# Fitting a nanobody to a helical face of canine interleukin-10

This site on dog interleukin-10 poses a mixed chemical problem: small and hydrophobic residues share a helix with long, positively charged arginines and lysines, and acidic groups lie nearby. A binder has to cover the nonpolar surface while leaving the charges either paired or in water.

Target sequence: SRHQSTLLEDDCTHFPASLPHMLRELRAAFGRVKIFFQMKDKLDNILLTGSLLEDFKSYLGCQALSEMIQFYLEEVMPRAENHDPDIKNHVNSLGEKLKTLRLRLRLRRCHRFLPCENKSKAVEQVKSAFSKLQEKGVYKAMSEFDIFINYIETYMTMRMKI

Starting nanobody (VHH): EVQLVESGGGLVQPGGSLTLSCAASGSISSFLAIAWYRQAPGKKRELVAGILSTGLKVYMDSVKGRFTISRDNAKNSVYLQMNSLRAEDTAVYYCAALSPDSPTGDFDYWGQGTLVTVSS

This is the structural model for those sequences.
Amino acid sequence: SRHQSTLLEDDCTHFPASLPHMLRELRAAFGRVKIFFQMKDKLDNILLTGSLLEDFKSYLGCQALSEMIQFYLEEVMPRAENHDPDIKNHVNSLGEKLKTLRLRLRLRRCHRFLPCENKSKAVEQVKSAFSKLQEKGVYKAMSEFDIFINYIETYMTMRMKI
Amino acid sequence: EVQLVESGGGLVQPGGSLTLSCAASGSISSFLAIAWYRQAPGKKRELVAGILSTGLKVYMDSVKGRFTISRDNAKNSVYLQMNSLRAEDTAVYYCAALSPDSPTGDFDYWGQGTLVTVSS
Repeated sequence: SRHQSTLLEDDCTHFPASLPHMLRELRAAFGRVKIFFQMKDKLDNILLTGSLLEDFKSYLGCQALSEMIQFYLEEVMPRAENHDPDIKNHVNSLGEKLKTLRLRLRLRRCHRFLPCENKSKAVEQVKSAFSKLQEKGVYKAMSEFDIFINYIETYMTMRMKI
Repeated sequence: EVQLVESGGGLVQPGGSLTLSCAASGSISSFLAIAWYRQAPGKKRELVAGILSTGLKVYMDSVKGRFTISRDNAKNSVYLQMNSLRAEDTAVYYCAALSPDSPTGDFDYWGQGTLVTVSS
């Protein structure tokens, strides 16, 4: 049936023209803290794996993106800003820009058209791996924020009609 | 467009000191971060030290206490003071800068590199 796919595609492809600018602002905000977190991250593994990207590309994409934004805002950034007072204001600024992005996503109807049955298993795997890393997970998740931005960009470009 | 030119590399004995300079062709005050990377033969390039636009300095663990990064906005230059040099510090050192306009958020200006060799 086209109903579910068409509704998701139509609602999610009406992103405002300002959205690419919002991503550039998000990248710049991360740039202010990037080398701090990437220097402190000593782990060789990748937290945000390709399985997450595949969910972003799928019909679960809107839900997966919403869950990942919530994860960063609620689990990662509060702990990241408390680790170092010199970084706190910049992590807060990054969080505010991510909240603005979340708000724009909530003004779209993507949540109404997502399948209601299941959360993204890839997001659950990210959260589980993060929890097992304890404090090292905070540095790992923040150091990979540029990967997260790239995945957001892929989500949006696949769903934009322009 | 800003160009970055490194200087100050050379041959130095273990325990010696060296100062690297990174001269920019334009203002450095608008960059989000300026950093020194190094790459030894056969190894991945690694971040050595960086200075954020706020003045916050970061260092890799193995150089902490031995290396000091500093910035002089009036001279559009960034310096890396390297003390107590070890053979493991032998590498090509690159200056890199992150502009607010970077389309990917990656460091978008890179110098050509300056060779540091630590050998007895």

Nothing here has been assayed, so all structures and effects on binding are model predictions. Numbering is sequential along each chain, with no antibody scheme.

At the start, the binder's L32 and L98 cover the area around target G31, while its L47, L52, V58, M60 and F107 gather around target I35, F36 and M39. Binder D61 and D106 form salt bridges with target K42 and K34, respectively, and the CDR3 backbone hydrogen-bonds to target R27 and K34. Each round mutates the incumbent, the best design so far, and is compared with it.

## CDR loops near target A28 and H90

Round 1 makes P100V in CDR3, and the result is a far poorer predicted binder. The proline only grazes target A28, yet with valine the model cannot place the nanobody reliably. So light a contact does not explain the loss, though a β-branched residue may distort the loop. The starting design stays.

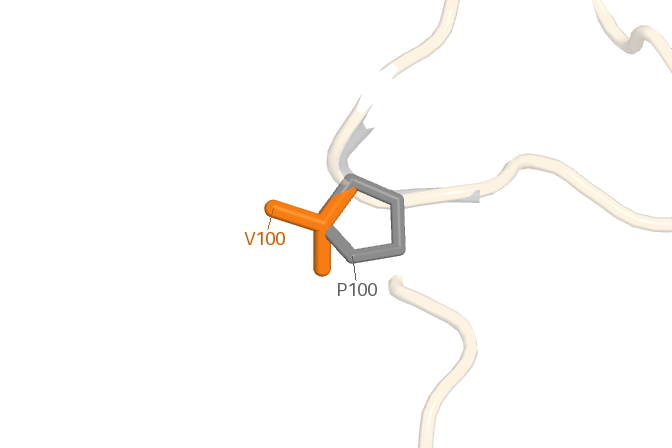
P100V, with the old binder laid onto the new pose, the old side chain gray and the new one orange; target residues, blue in close-ups, are too distant to draw here. Here and below, any dashes link polar atoms that lie close in one sampled model; a bond that most other predictions lack is treated as absent in the text.

Round 2, L32G in CDR1, is favored by the calculation and becomes the incumbent. Leucine lies across target A28, G31 and R32, whereas glycine just brushes R32. Binder P103, T104 and G105 also lose their backbone hydrogen bonds to the target. Since all these changes are losses, the contacts do not account for the gain.

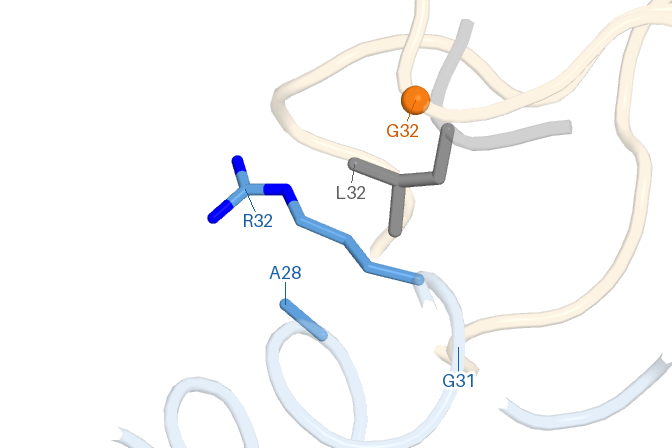
L32G beside target A28, G31 and R32.

Round 3 combines G32L+T54S, giving a better predicted binder that is carried forward. Leucine again covers target A28, G31 and R32, and binder T104 and G105 regain their backbone bonds. In CDR2, position 54 sheds a methyl group and shifts from target H90 to D86.

This design differs from the start only by T54S, so serine earns the gain over the start, perhaps because it fits this polar edge more easily. Whether restoring leucine also helps is not isolated.

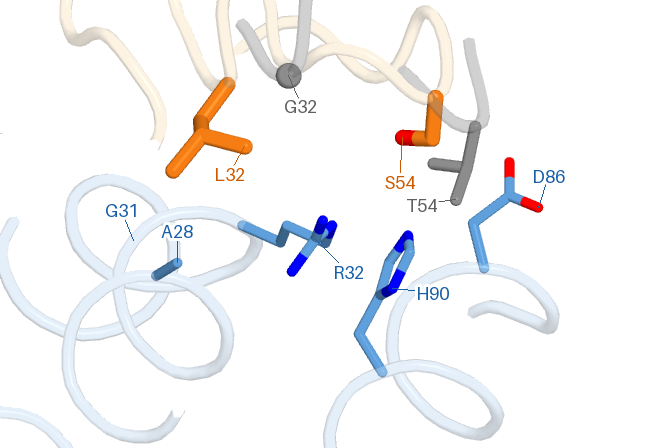
G32L+T54S with target A28, G31, R32, D86 and H90.

## The CDR3 turn and the CDR2 edge

In round 4, G105Q is strongly disfavored by the calculation. Glutamine keeps the backbone bond to target K34 and adds contact with target R27, K34 and D146, but binder T104 loses its bond to R27. CDR2 shifts too: L52 meets target R32, S54 moves from target D86 to H90, and L56 from target I87 to D86. The added bulk plausibly pushes the nanobody out of its seat.

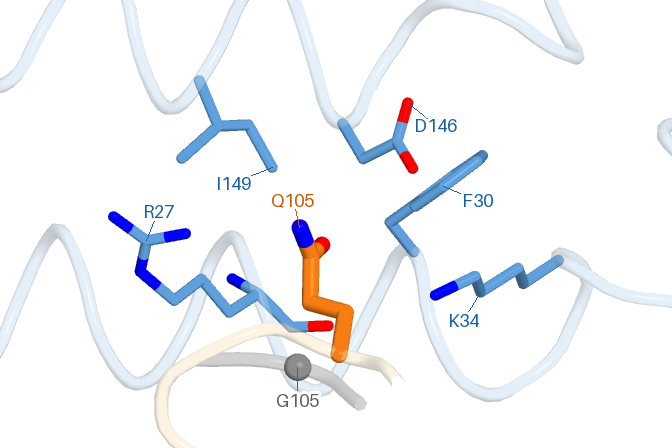
G105Q among target R27, F30, K34, D146 and I149.

Round 5 tries P100Y, with essentially no change in predicted binding, so proline stays. Tyrosine rests more fully against target A28, while binder L56 trades target I87 for D86 and binder S54 leaves D86. Proline's ring is evidently dispensable here, which suggests that the trouble in round 1 is particular to valine's shape.

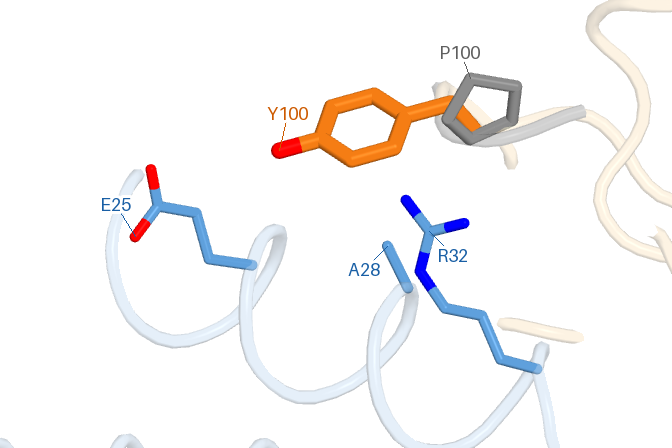
P100Y near target E25, A28 and R32.

Round 6 brings S54N, a poorer predicted binder. Where serine simply sits against target D86, asparagine hydrogen-bonds to the D86 backbone and to target H90. Meanwhile binder L56 slides from target I87 to D86. Exposed hydrogen bonds compete with water, so they may repay little of the cost of fitting a larger side chain.

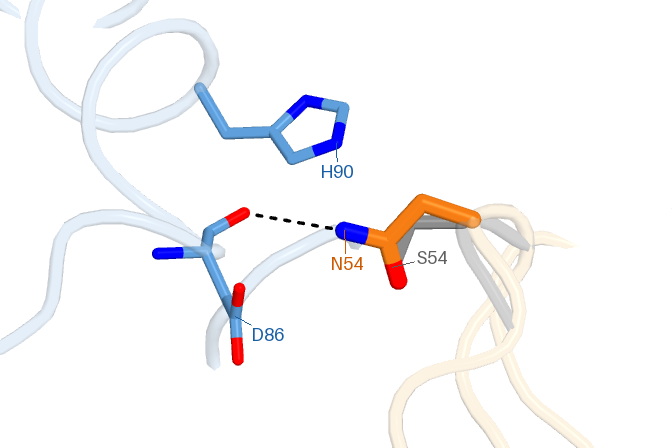
S54N with target D86 and H90.

Round 7 pairs T104E+G105D, and the calculation disfavors it heavily. The original residues hold target R27 and K34 through their backbones, while the double mutant has no dependable docked position. Acids might seem natural partners for those basic residues, but adjacent carboxylates can also repel each other and reshape a turn. This round alone cannot divide the blame.

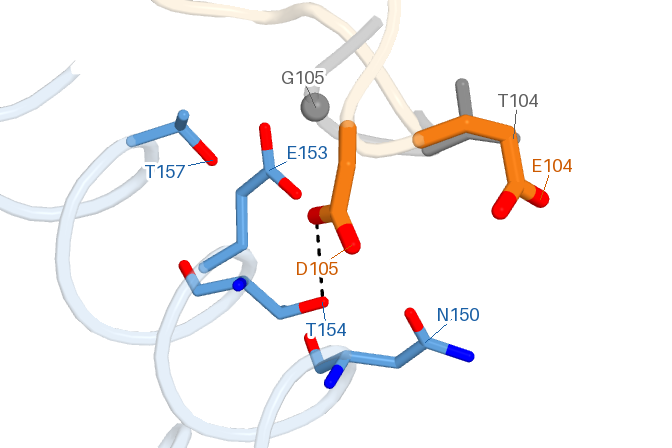
T104E+G105D, with the old binder laid onto the new pose, and target N150, E153, T154 and T157.

Round 8, L32D+S54T, yields a poorer predicted binder. Aspartate forms a salt bridge with target R32 but gives up leucine's cover of A28 and G31. Threonine touches and hydrogen-bonds to target D86, and binder D61 gains contact with target K42, while binder T104 and G105 lose their backbone bonds. Because S54T undoes an earlier gain, the decline cannot be pinned on the aspartate.

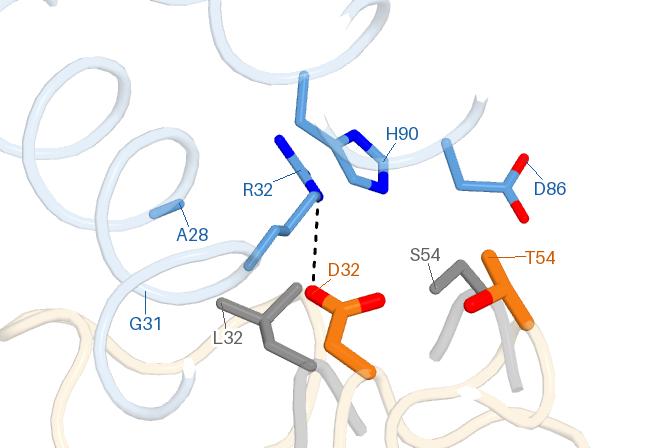
L32D+S54T with target A28, G31, R32, D86 and H90.

Round 9 takes G105D alone, and it is a much poorer predicted binder. A complex with glycine bonded to target K34 gives way to one the model cannot settle, so this mutation is enough for a loss like that of round 7. With both glutamine and aspartate faring badly, limited room or a backbone shape suited to glycine is a likelier cause than charge alone.

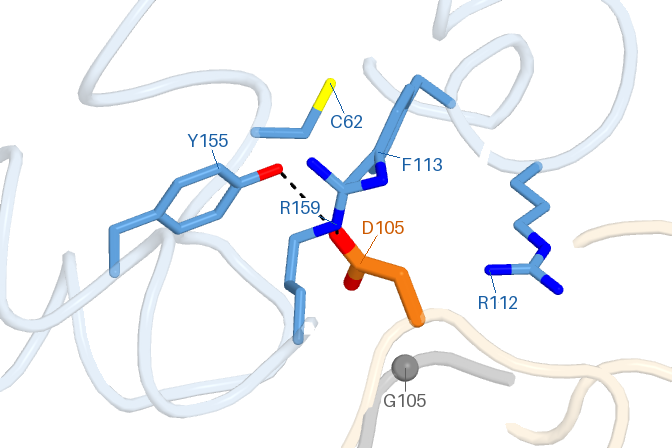
G105D, with the old binder laid onto the new pose, and target C62, R112, F113, Y155 and R159.

## CDR3 positions facing target R24, K34 and I35

Round 10 introduces D101W, which the calculation treats as a draw, leaving the round 3 design as incumbent. Aspartate's backbone hydrogen bond to target R24 disappears, tryptophan finds no lasting partner, and binder S54 loses touch with target D86. The bond to R24 therefore seems to contribute little.

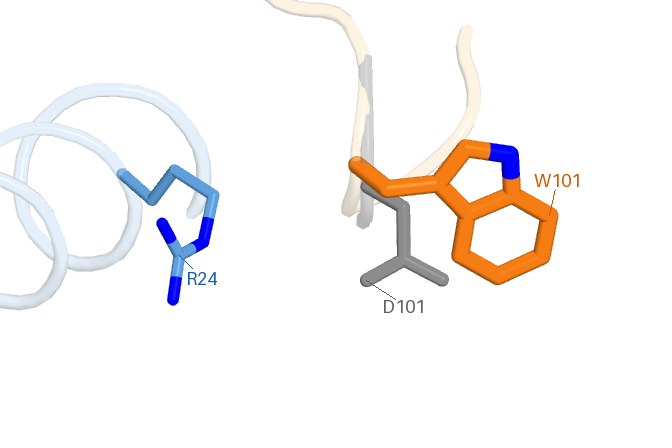
D101W beside target R24.

In round 11, F107V makes a far poorer predicted binder. Phenylalanine presses against target I35, part of the hydrophobic patch, and with valine no trustworthy bound arrangement emerges. Valine is also nonpolar but much shorter, so the ring probably fills space that matters to the interface or to the shape of CDR3.

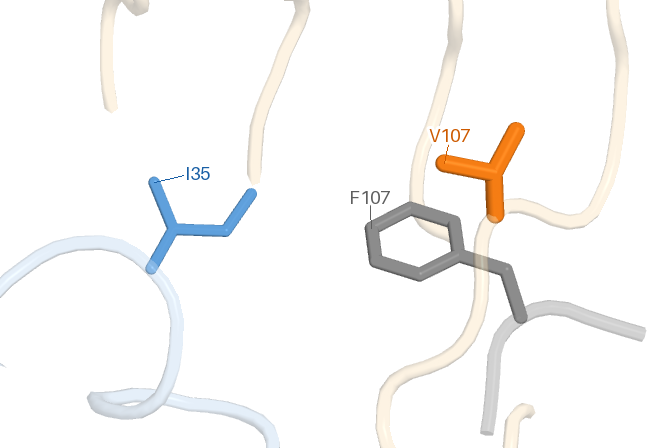
F107V beside target I35.

Round 12 tests D106V, which is disfavored by the calculation. The salt bridge to target K34 is replaced by a glancing contact with the same lysine. Valine cannot pair with an ammonium group, so the lost charge pair is the simplest explanation.

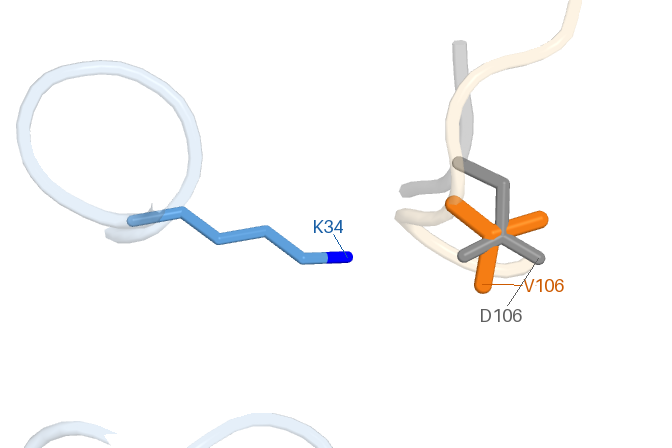
D106V beside target K34.

With D101Y, round 13 gives a slightly better predicted binder, which takes over as incumbent. Tyrosine only skims target R24, and the backbone hydrogen bond is gone. No new contact explains the small gain, and tryptophan's neutral result argues against a general reward for aromatic rings here.

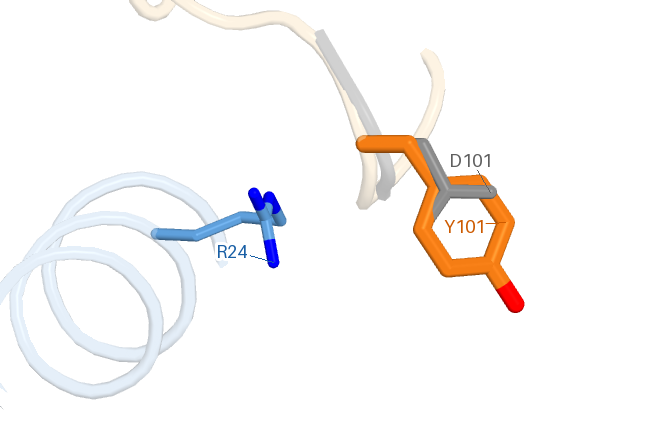
D101Y beside target R24.

Round 14 follows with Y101G, and predicted binding is about level, so tyrosine remains. Glycine has the same faint contact with target R24, and binder V58 picks up target M39. If a whole ring can go at no clear cost, this side chain probably carries little of the interface.

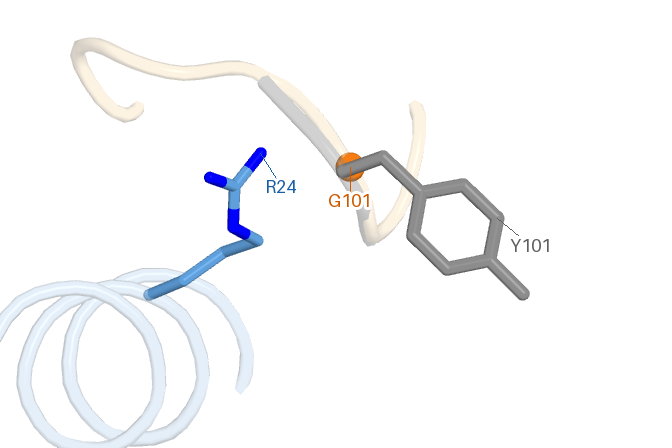
Y101G beside target R24.

## The helix face at target G31, R32 and I35

Round 15 joins L32M+L98H, a combination the calculation strongly disfavors. Methionine keeps the contacts with target A28, G31 and R32, and histidine still lies on G31. However, binder P103 and T104 lose their backbone bonds to target R27, binder L52 gains target R32, and binder S54 moves from target D86 to H90. Either mutation could be responsible, and touching the same residues clearly does not guarantee the same fit.

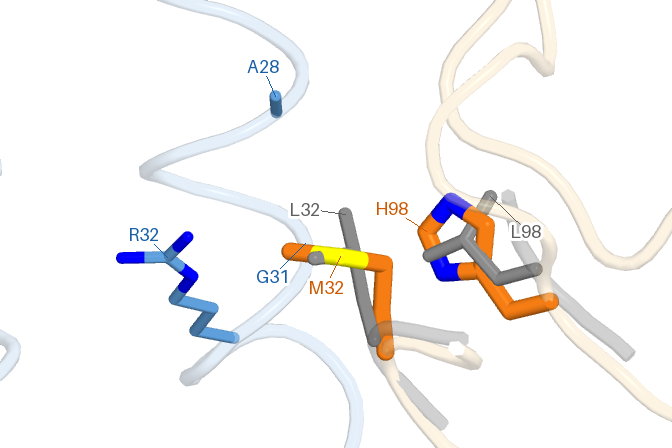
L32M+L98H with target A28, G31 and R32.

Round 16 makes L98Q, a much poorer predicted binder. Leucine covers target G31, whereas the glutamine variant cannot be docked with any certainty. A glycine leaves a shallow hollow on a helix, which suits a nonpolar side chain and may leave an amide short of partners. That casts suspicion on the histidine in round 15 without clearing the methionine.

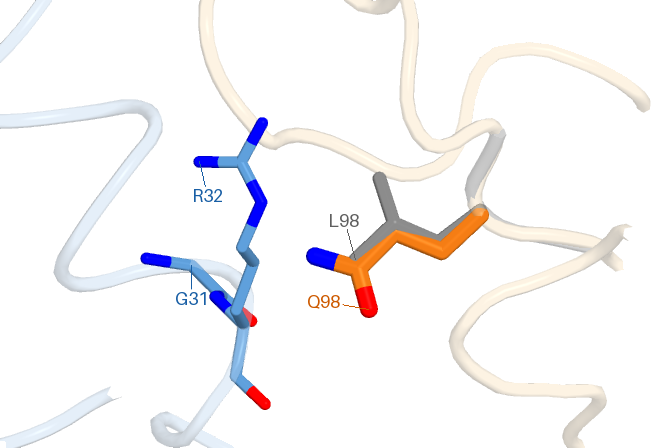
L98Q, with the old binder laid onto the new pose, and target G31 and R32.

In round 17, F107L is heavily disfavored by the calculation. Once the ring on target I35 is replaced, the model again finds no convincing complex. Leucine is closer to phenylalanine in size than valine is, which suggests that the position needs the ring's full reach or flat shape.

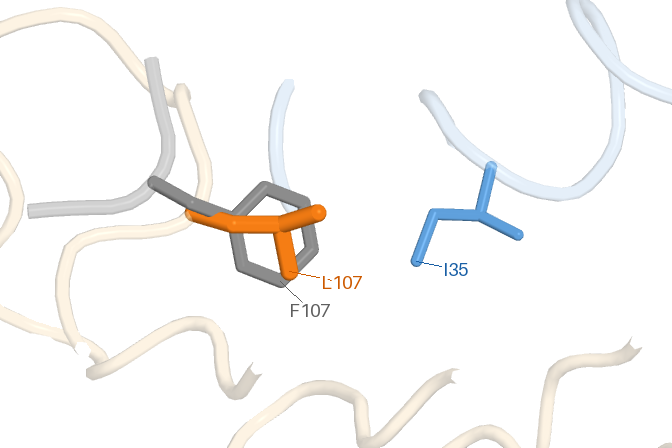
F107L beside target I35.

Round 18 puts S53D+Y59F into CDR2 and is probably a poorer predicted binder, so the incumbent holds. Aspartate turns a marginal touch on target R32 into close contact and a salt bridge, while position 59 grazes target M39 with either ring. Binder L52 gains target R32, binder S54 and L56 shift as in round 4, and binder P103 loses its bond to target R27. The rearrangement may offset the new charge pair, but neither mutation is tested alone.

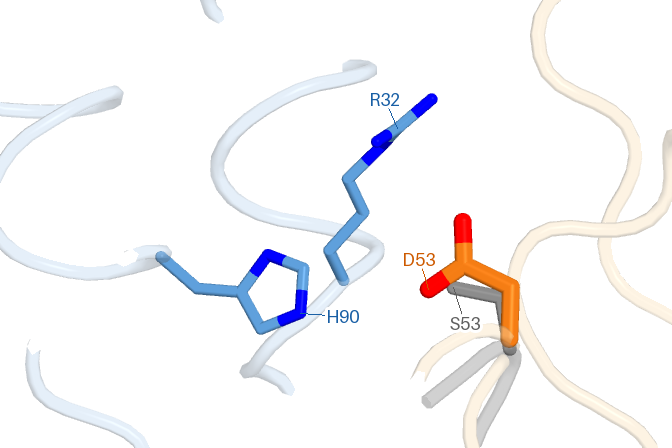
S53D with target R32 and H90.

## The interface as a whole

The best design overall comes from round 13. It carries T54S+D101Y and is a far better predicted binder than the start.

Final sequence: EVQLVESGGGLVQPGGSLTLSCAASGSISSFLAIAWYRQAPGKKRELVAGILSSGLKVYMDSVKGRFTISRDNAKNSVYLQMNSLRAEDTAVYYCAALSPYSPTGDFDYWGQGTLVTVSS

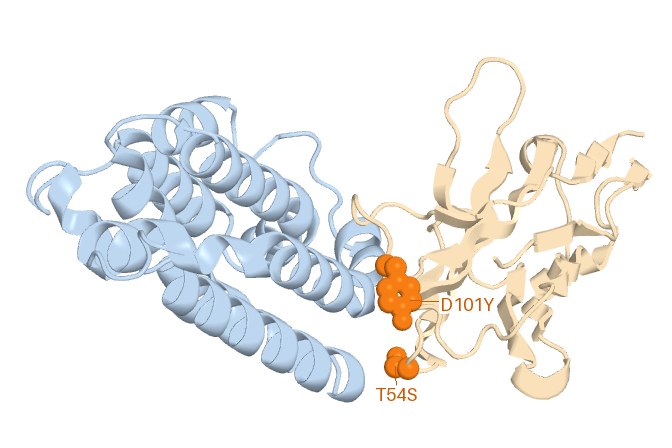
The final complex, with the target pale blue, the binder pale orange and the side chains changed by T54S+D101Y as orange spheres.

The predictions favor close nonpolar cover of the target helix. That means binder L98 over target G31 and binder F107 against target I35, where smaller aliphatic residues are no substitute. Binder L47, L52, V58 and M60 complete the patch around target I35, F36 and M39, though none of them is varied.

Beside this patch, the calculation favors glycine at binder position 105 and an acid at 106 to pair with target K34. At binder position 54, near target D86, it prefers a small serine to threonine or asparagine. Binder position 101 is permissive, with tyrosine slightly ahead of aspartate, and binder L32 is retained without being shown to be essential.

On these predictions, the changes to avoid in the binder are a polar residue at 98, valine at 100 or 106, added bulk at 105 and loss of the ring at 107. Extra acids aimed at the target's basic residues also deserve caution, since no variant that adds one is favored, even when a salt bridge forms.